A minibinder against a LysR family regulator

The target is a LysR family transcriptional regulator from Bacillales. Its binding site combines an exposed strand edge, a neighbouring helix with a greasy face, and a rim of charged side chains.

Target sequence: MNKSQIELIVRISETGSFTKAGEELHMTQPAVSRAVANIETELGTKLIKRDKKNGLSFTDIGERILITFRKILSELQKVDELIAAEQGLEIGKVHIGAYRTACTRFIPKIIRTMESQYPGVEIKLSEGSVDQVKEWLRSKSIDVGIIIPPDK

Starting binder: DSDDDDDDDRLEIEINPDAASNKAILLLLIVMAIVFEDDGGKPLLKQAEEMLERFRERRRKAR

The binder has 63 residues, and every residue named with a higher number belongs to the target. At the start, the binder's strand paired through E12, E14 and N16 with the backbone of target I147, G145 and D143, while its second helix laid L28, V31, M32 and V35 across the patch around I110 and M114. The structures and binding outcomes described here all came from prediction, not experiment. Each variant was built on, and compared with, the best design so far, called the reference.

The first variant combined L11→Y, L27→I and F36→P. L11 and F36 had rested on target F106, and L27 on Y118. It was predicted to bind worse, and no reliable pose emerged. Proline disrupts helical hydrogen bonding, which makes position 36 a suspect, though the mutations were not separated.

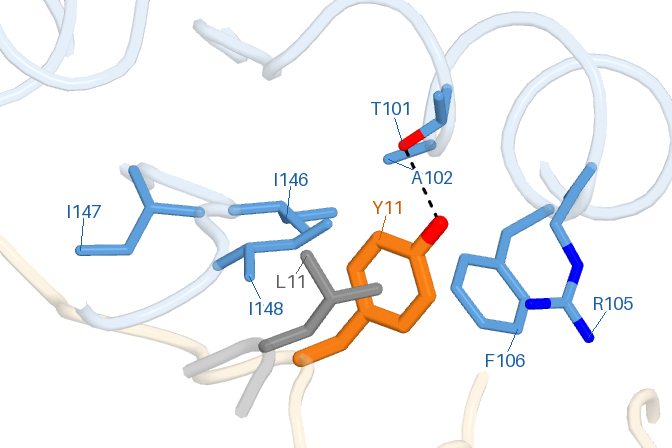
L11→Y near target F106 and I146, with the old side chain gray, the new one orange and target residues blue. The close-ups each come from a single predicted structure, whose polar contacts are dashed; the text goes by what most predictions agree on, which may be fewer bonds.

Next came A24→N and L27→K, where alanine had touched G92 and leucine Y118. The binder's predicted hold tightened. N24 added a hydrogen bond to E81, and K27 reached E90 while still lying against Y118, although K23 and D38 lost their salt bridges. Lysine plausibly suits this rim because its stem can cover a ring while its tip meets an acid. The pair became the reference.

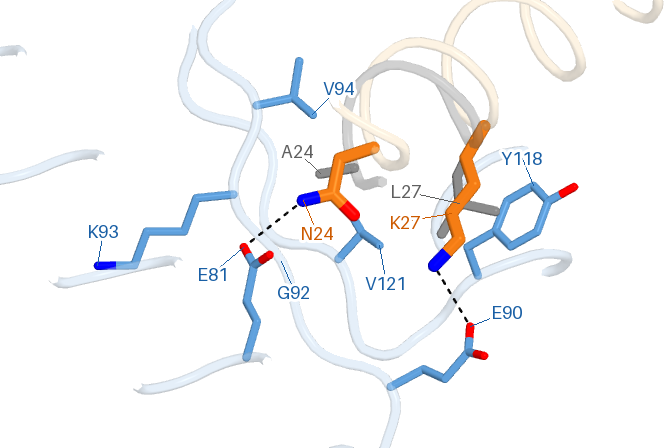
A24→N and L27→K with target E81, E90, G92 and Y118.

R10→Y and M32→K replaced an arginine paired with D151 and a methionine nestled against I110 and I146. Together they were predicted to be highly detrimental to binding. The complex could not be modelled with confidence, but burying lysine between isoleucines would be an obvious cost.

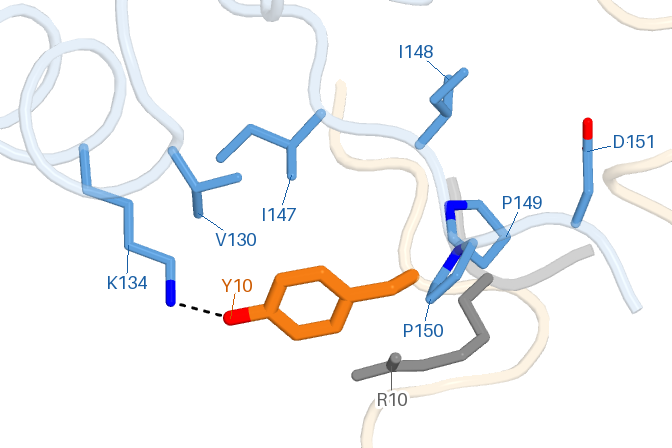
R10→Y near target I148, P149 and D151.

R10→A removed the same salt bridge, alongside I25→V at a residue touching V94, D143 and V144. This pair did not move predicted binding. A10 only grazed the target, V25 kept V144, and N24 and L28 picked up contacts nearby. The D151 bridge thus looked dispensable, pointing more suspicion at M32→K.

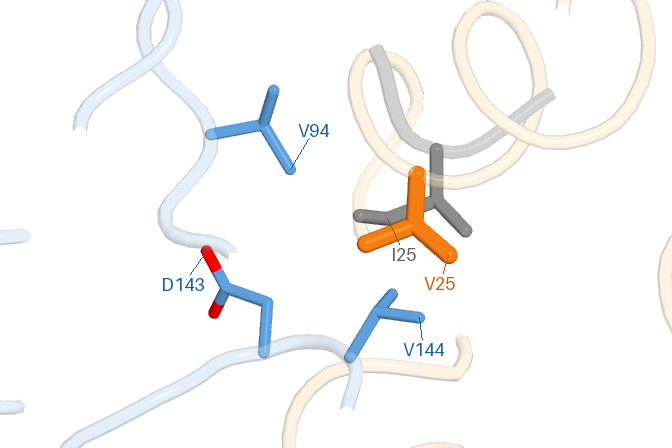
I25→V beside target V94, D143 and V144.

I13→D, V31→A and L44→R followed. I13 had brushed V144 and G145, V31 had sat among I110, T113, M114 and Y118, and L44 had covered F106. Predicted affinity trailed the reference by a wide margin, with no trustworthy pose. Putting charges in place of I13 and L44 may have disturbed the binder's fold as well as its interface.

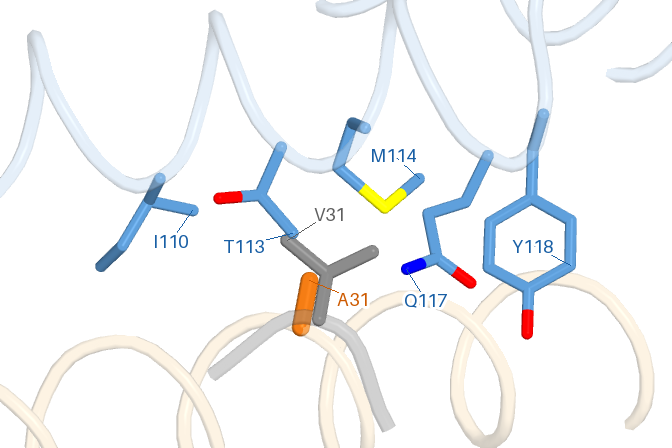
V31→A among target I110, T113, M114 and Y118.

D7→N and D18→N neutralized aspartates that had touched I148 and paired with K140, respectively. The variant was predicted to bind about equally. N7 barely reached I148, and N18 stayed against K140 without the salt bridge. Exposed ion pairs often contribute little, since water competes for both partners.

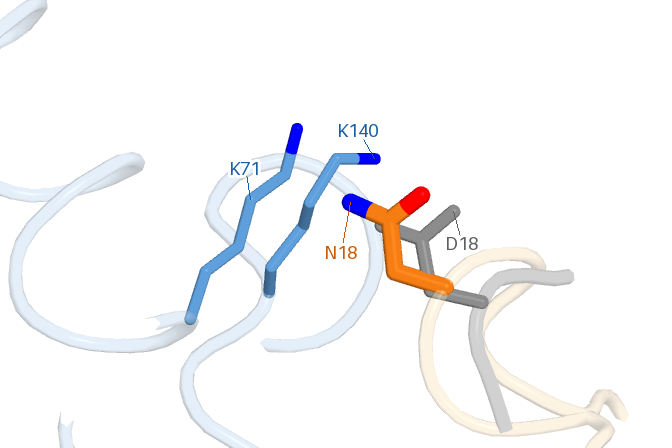
D18→N near target K71 and K140.

N16→Q and N24→D altered asparagines that had hydrogen bonded to the backbone of I142 and D143, and to E81, respectively. The modelled hold was unchanged. Q16 kept its bonds and reached L137 and K140. D24 sat close to the like-charged E81 but bonded to the K93 backbone, while binder K23 paired with E81. Gains and losses may have cancelled.

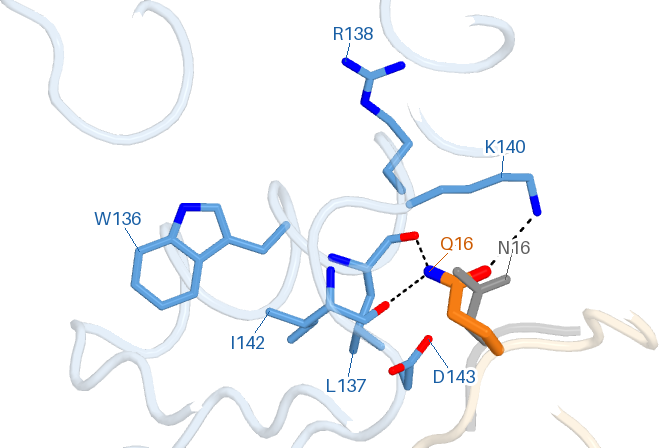
N16→Q with target L137, K140, I142 and D143.

D7→I, L11→I and K27→I placed isoleucines where the old residues had touched I148, F106 and I148, and E90 and Y118, respectively. The set was predicted to be strongly detrimental. Positions 7 and 11 both let go of I148, and I27 lay on M114 and Y118 without the E90 bridge. Losing that bridge, or poorer fit of the branched side chains, could be responsible.

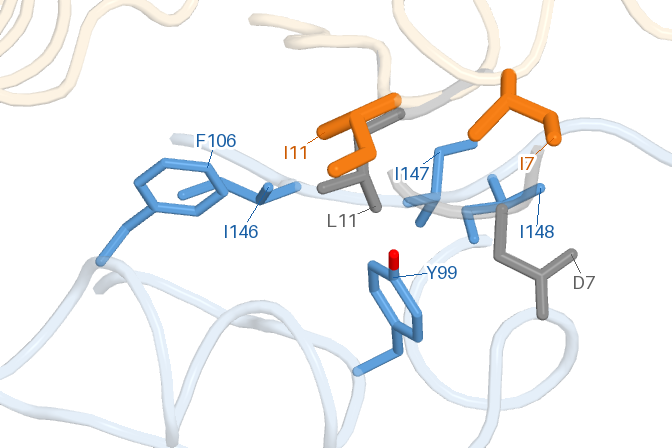
L11→I and D7→I near target F106 and I148.

I25→K and K27→F changed the isoleucine over V94, D143 and V144 and the lysine paired with E90. Predicted binding was severely impaired, and no dependable pose was found. Position 25 had accepted valine, so a charge on that largely apolar spot was a plausible problem, compounded by losing K27.

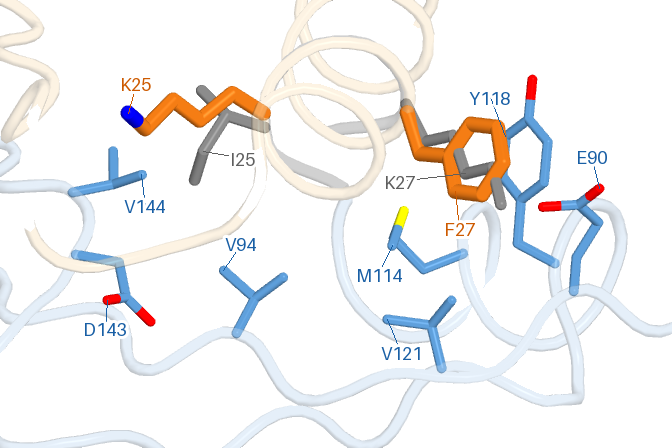
K27→F and I25→K near target E90, Y118, V94 and V144.

L11→M and E14→F replaced a leucine on F106 and I148 and a glutamate lying against L137. The predicted affinity exceeded that of the reference. M11 spread across Y99, T101, A102 and F106, while F14 covered L137 and I147 and kept the backbone bond to G145. Flexible methionine and an aromatic ring probably buried more apolar surface, though their shares are unknown. Both were carried forward.

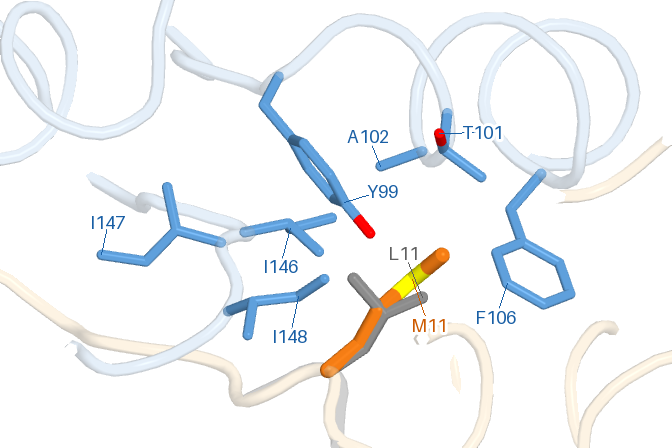
L11→M among target Y99, T101, A102 and F106.

In the next variant, D18→L and L28→M, the aspartate had been paired with K71 and K140, and the leucine had contacted I96, M114 and V144. It was predicted to bind about as well as the reference. L18 leaned on both lysines, and M28 traded V144 for V94, I110 and I123. This pocket apparently accepted either hydrophobic side chain.

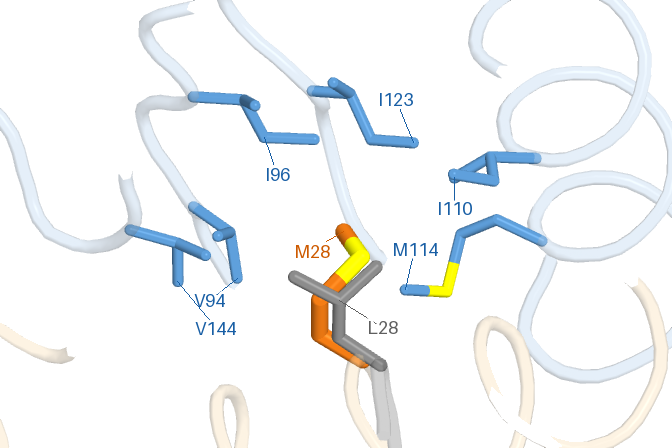
L28→M among target V94, I96, I110, M114 and I123.

S21→N, D39→E and P43→K came together, and of the old residues only D39 had a steady partner, K109. The computed hold tightened. E39 kept the salt bridge and also lay against F106 and K109, perhaps thanks to its extra methylene. N21 and K43 made no lasting target contact, but could have helped the binder's own structure. All three entered the reference.

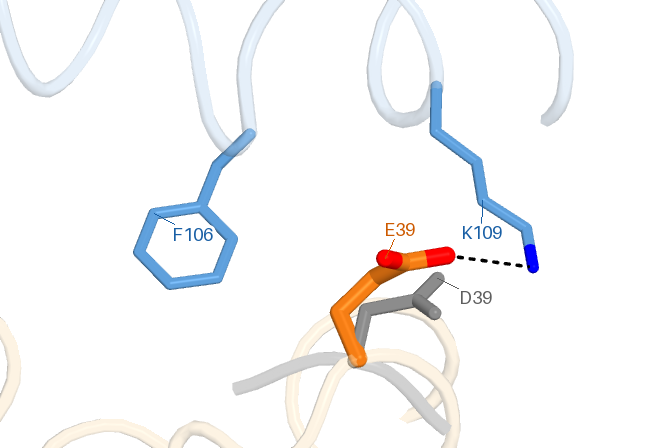
D39→E with target F106 and K109.

D3→S and A20→S changed residues with no consistent target contact. They were predicted to be neutral for binding. Neither serine found a partner, as one might expect of small changes away from the contact surface.

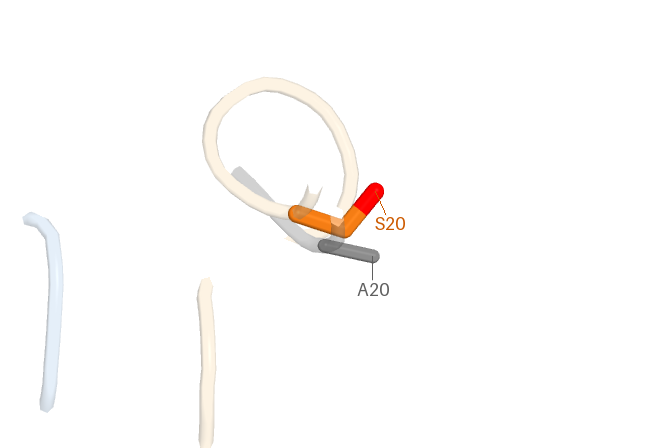
A20→S, with no target residue close enough to be drawn.

A19→S, at an alanine touching D143, was then paired with V31→A, at the valine amid I110, T113, M114 and Y118. Predicted binding did not move. S19 hydrogen bonded to D143, and A31 retained only T113 and M114. Unless the serine masked a loss, alanine was tolerable here, which suggests that the earlier set containing it suffered mainly from I13→D or L44→R.

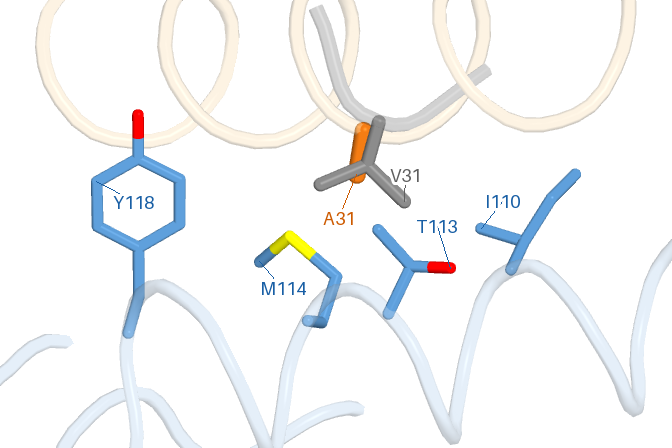
V31→A beside target I110, T113, M114 and Y118.

A19→S was also tried with G41→K, at a glycine that had just skimmed F106. The computed affinity surpassed the reference. K41 lay on F106 despite the nearby positive charge of R105. S19 now only grazed E75 and K78, while D18 left K140 for S74 and N16 bonded to the L137 backbone. Either the lysine's stem covering the ring or the rearranged loop could explain the gain. Both mutations were kept.

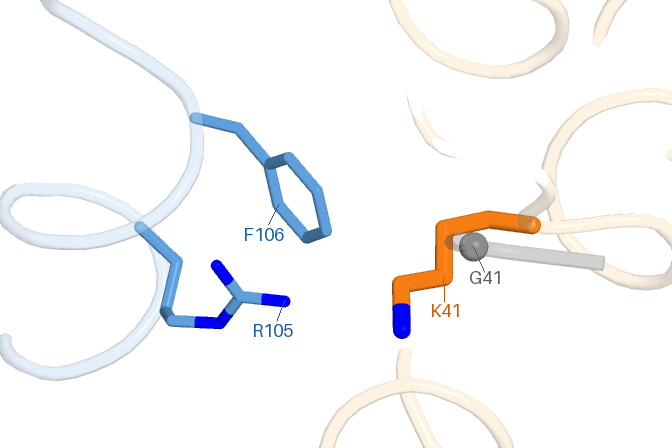
G41→K near target R105 and F106.

K27→F and E39→Y put aromatics in place of the residues bridging to E90 and K109. The variant was predicted to bind worse. F27 touched E90 and Y118, and Y39 touched F106 and K109, but both salt bridges were gone, as were the newly gained bonds from N16 and D18. Packing alone seemingly could not replace charge pairing here.

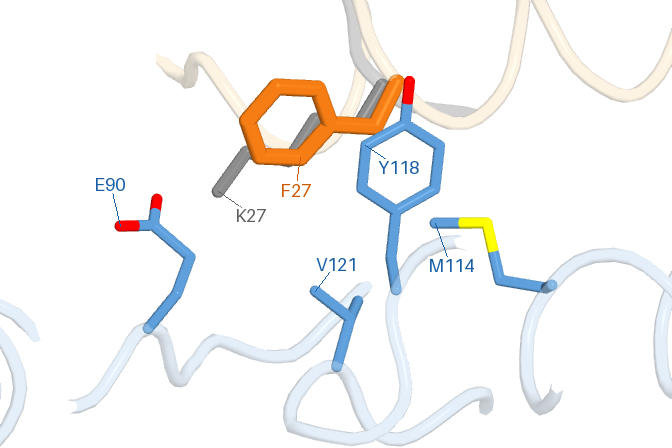
K27→F near target E90, M114 and Y118.

N21→D and K41→R changed an asparagine that by now bonded to D143 and the K93 backbone, and the lysine on F106. The predicted hold loosened sharply. D21 abandoned both partners for K78, R41 lost steady contact, and M11 slipped off A102. Aspartate cannot donate hydrogen bonds as asparagine does and would repel D143, which may explain part of the loss.

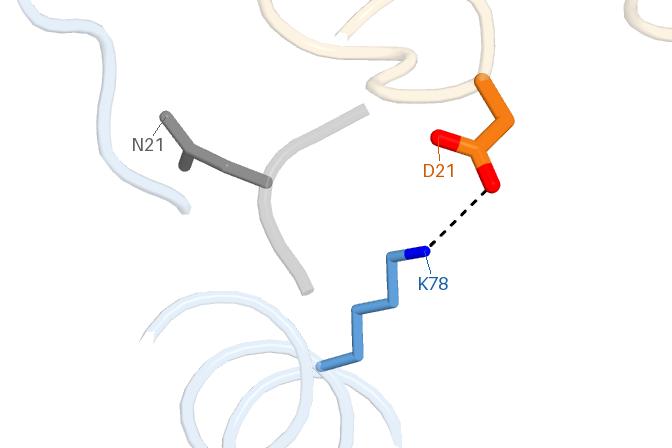
N21→D near target K78, with the old binder laid onto the new pose.

N24→G and E37→K replaced the asparagine touching E81 and G92 and a glutamate with no steady partner. The pair was predicted to be detrimental. G24 lost the E81 bond and only brushed V94, M114 and V121, while K37 found no partner. Since aspartate had been tolerated at 24, the likelier costs were lost side-chain contact and glycine's weak helix propensity.

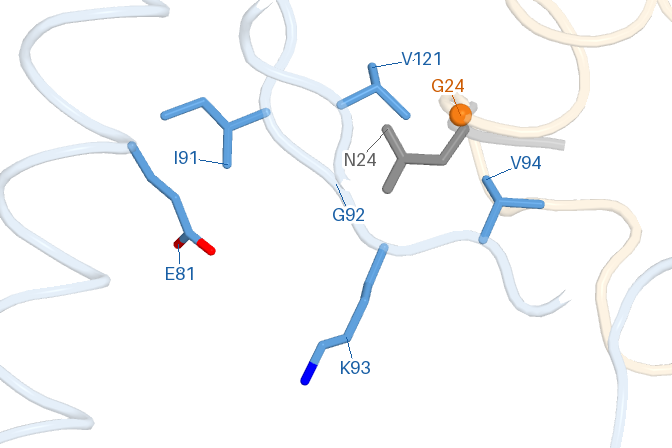
N24→G near target E81, G92 and V94.

The best design carried L11→M, E14→F, A19→S, S21→N, A24→N, L27→K, D39→E, G41→K and P43→K. It was predicted to bind far better than the start, with a confidently modelled interface.

Final binder: DSDDDDDDDRMEIFINPDSANNKNILKLLIVMAIVFEDEGKKKLLKQAEEMLERFRERRRKAR

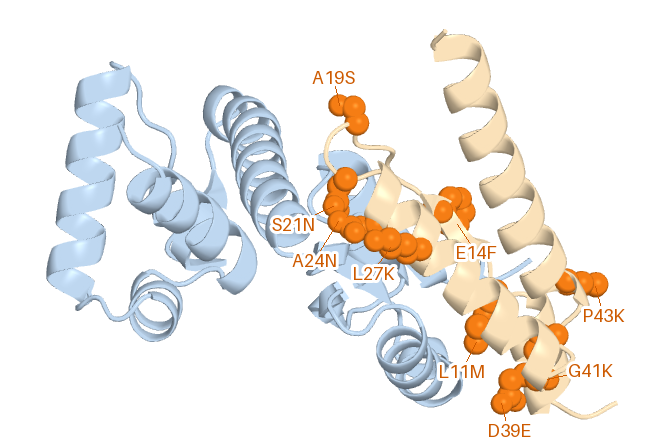
The final complex, with the target pale blue, the binder pale orange and side chains that differ from the start as orange spheres.

The predictions favored a binder that pairs its backbone at 12, 14 and 16 with the target's strand edge and covers the adjacent apolar surface. That meant methionine at 11 against Y99 and F106, phenylalanine at 14 over L137 and I147, and hydrophobic residues at 25, 28, 32 and 35, with some latitude in size at 25, 28 and 31. F36, L44 and the stems of E39 and K41 surrounded F106. At the rim, the favored designs had asparagines at 21 and 24 facing D143 and E81, lysine at 27 for E90, and glutamate at 39 for K109, whereas the salt bridges from 10 and 18 seemed optional.

Mutations were always tested in groups, so individual blame remains an inference. With that caution, the predictions argued against charges at 13, 25, 32 and 44, proline or glycine within the second helix, hydrophobic replacements for K27, and even the conservative-looking combination of aspartate at 21 with arginine at 41.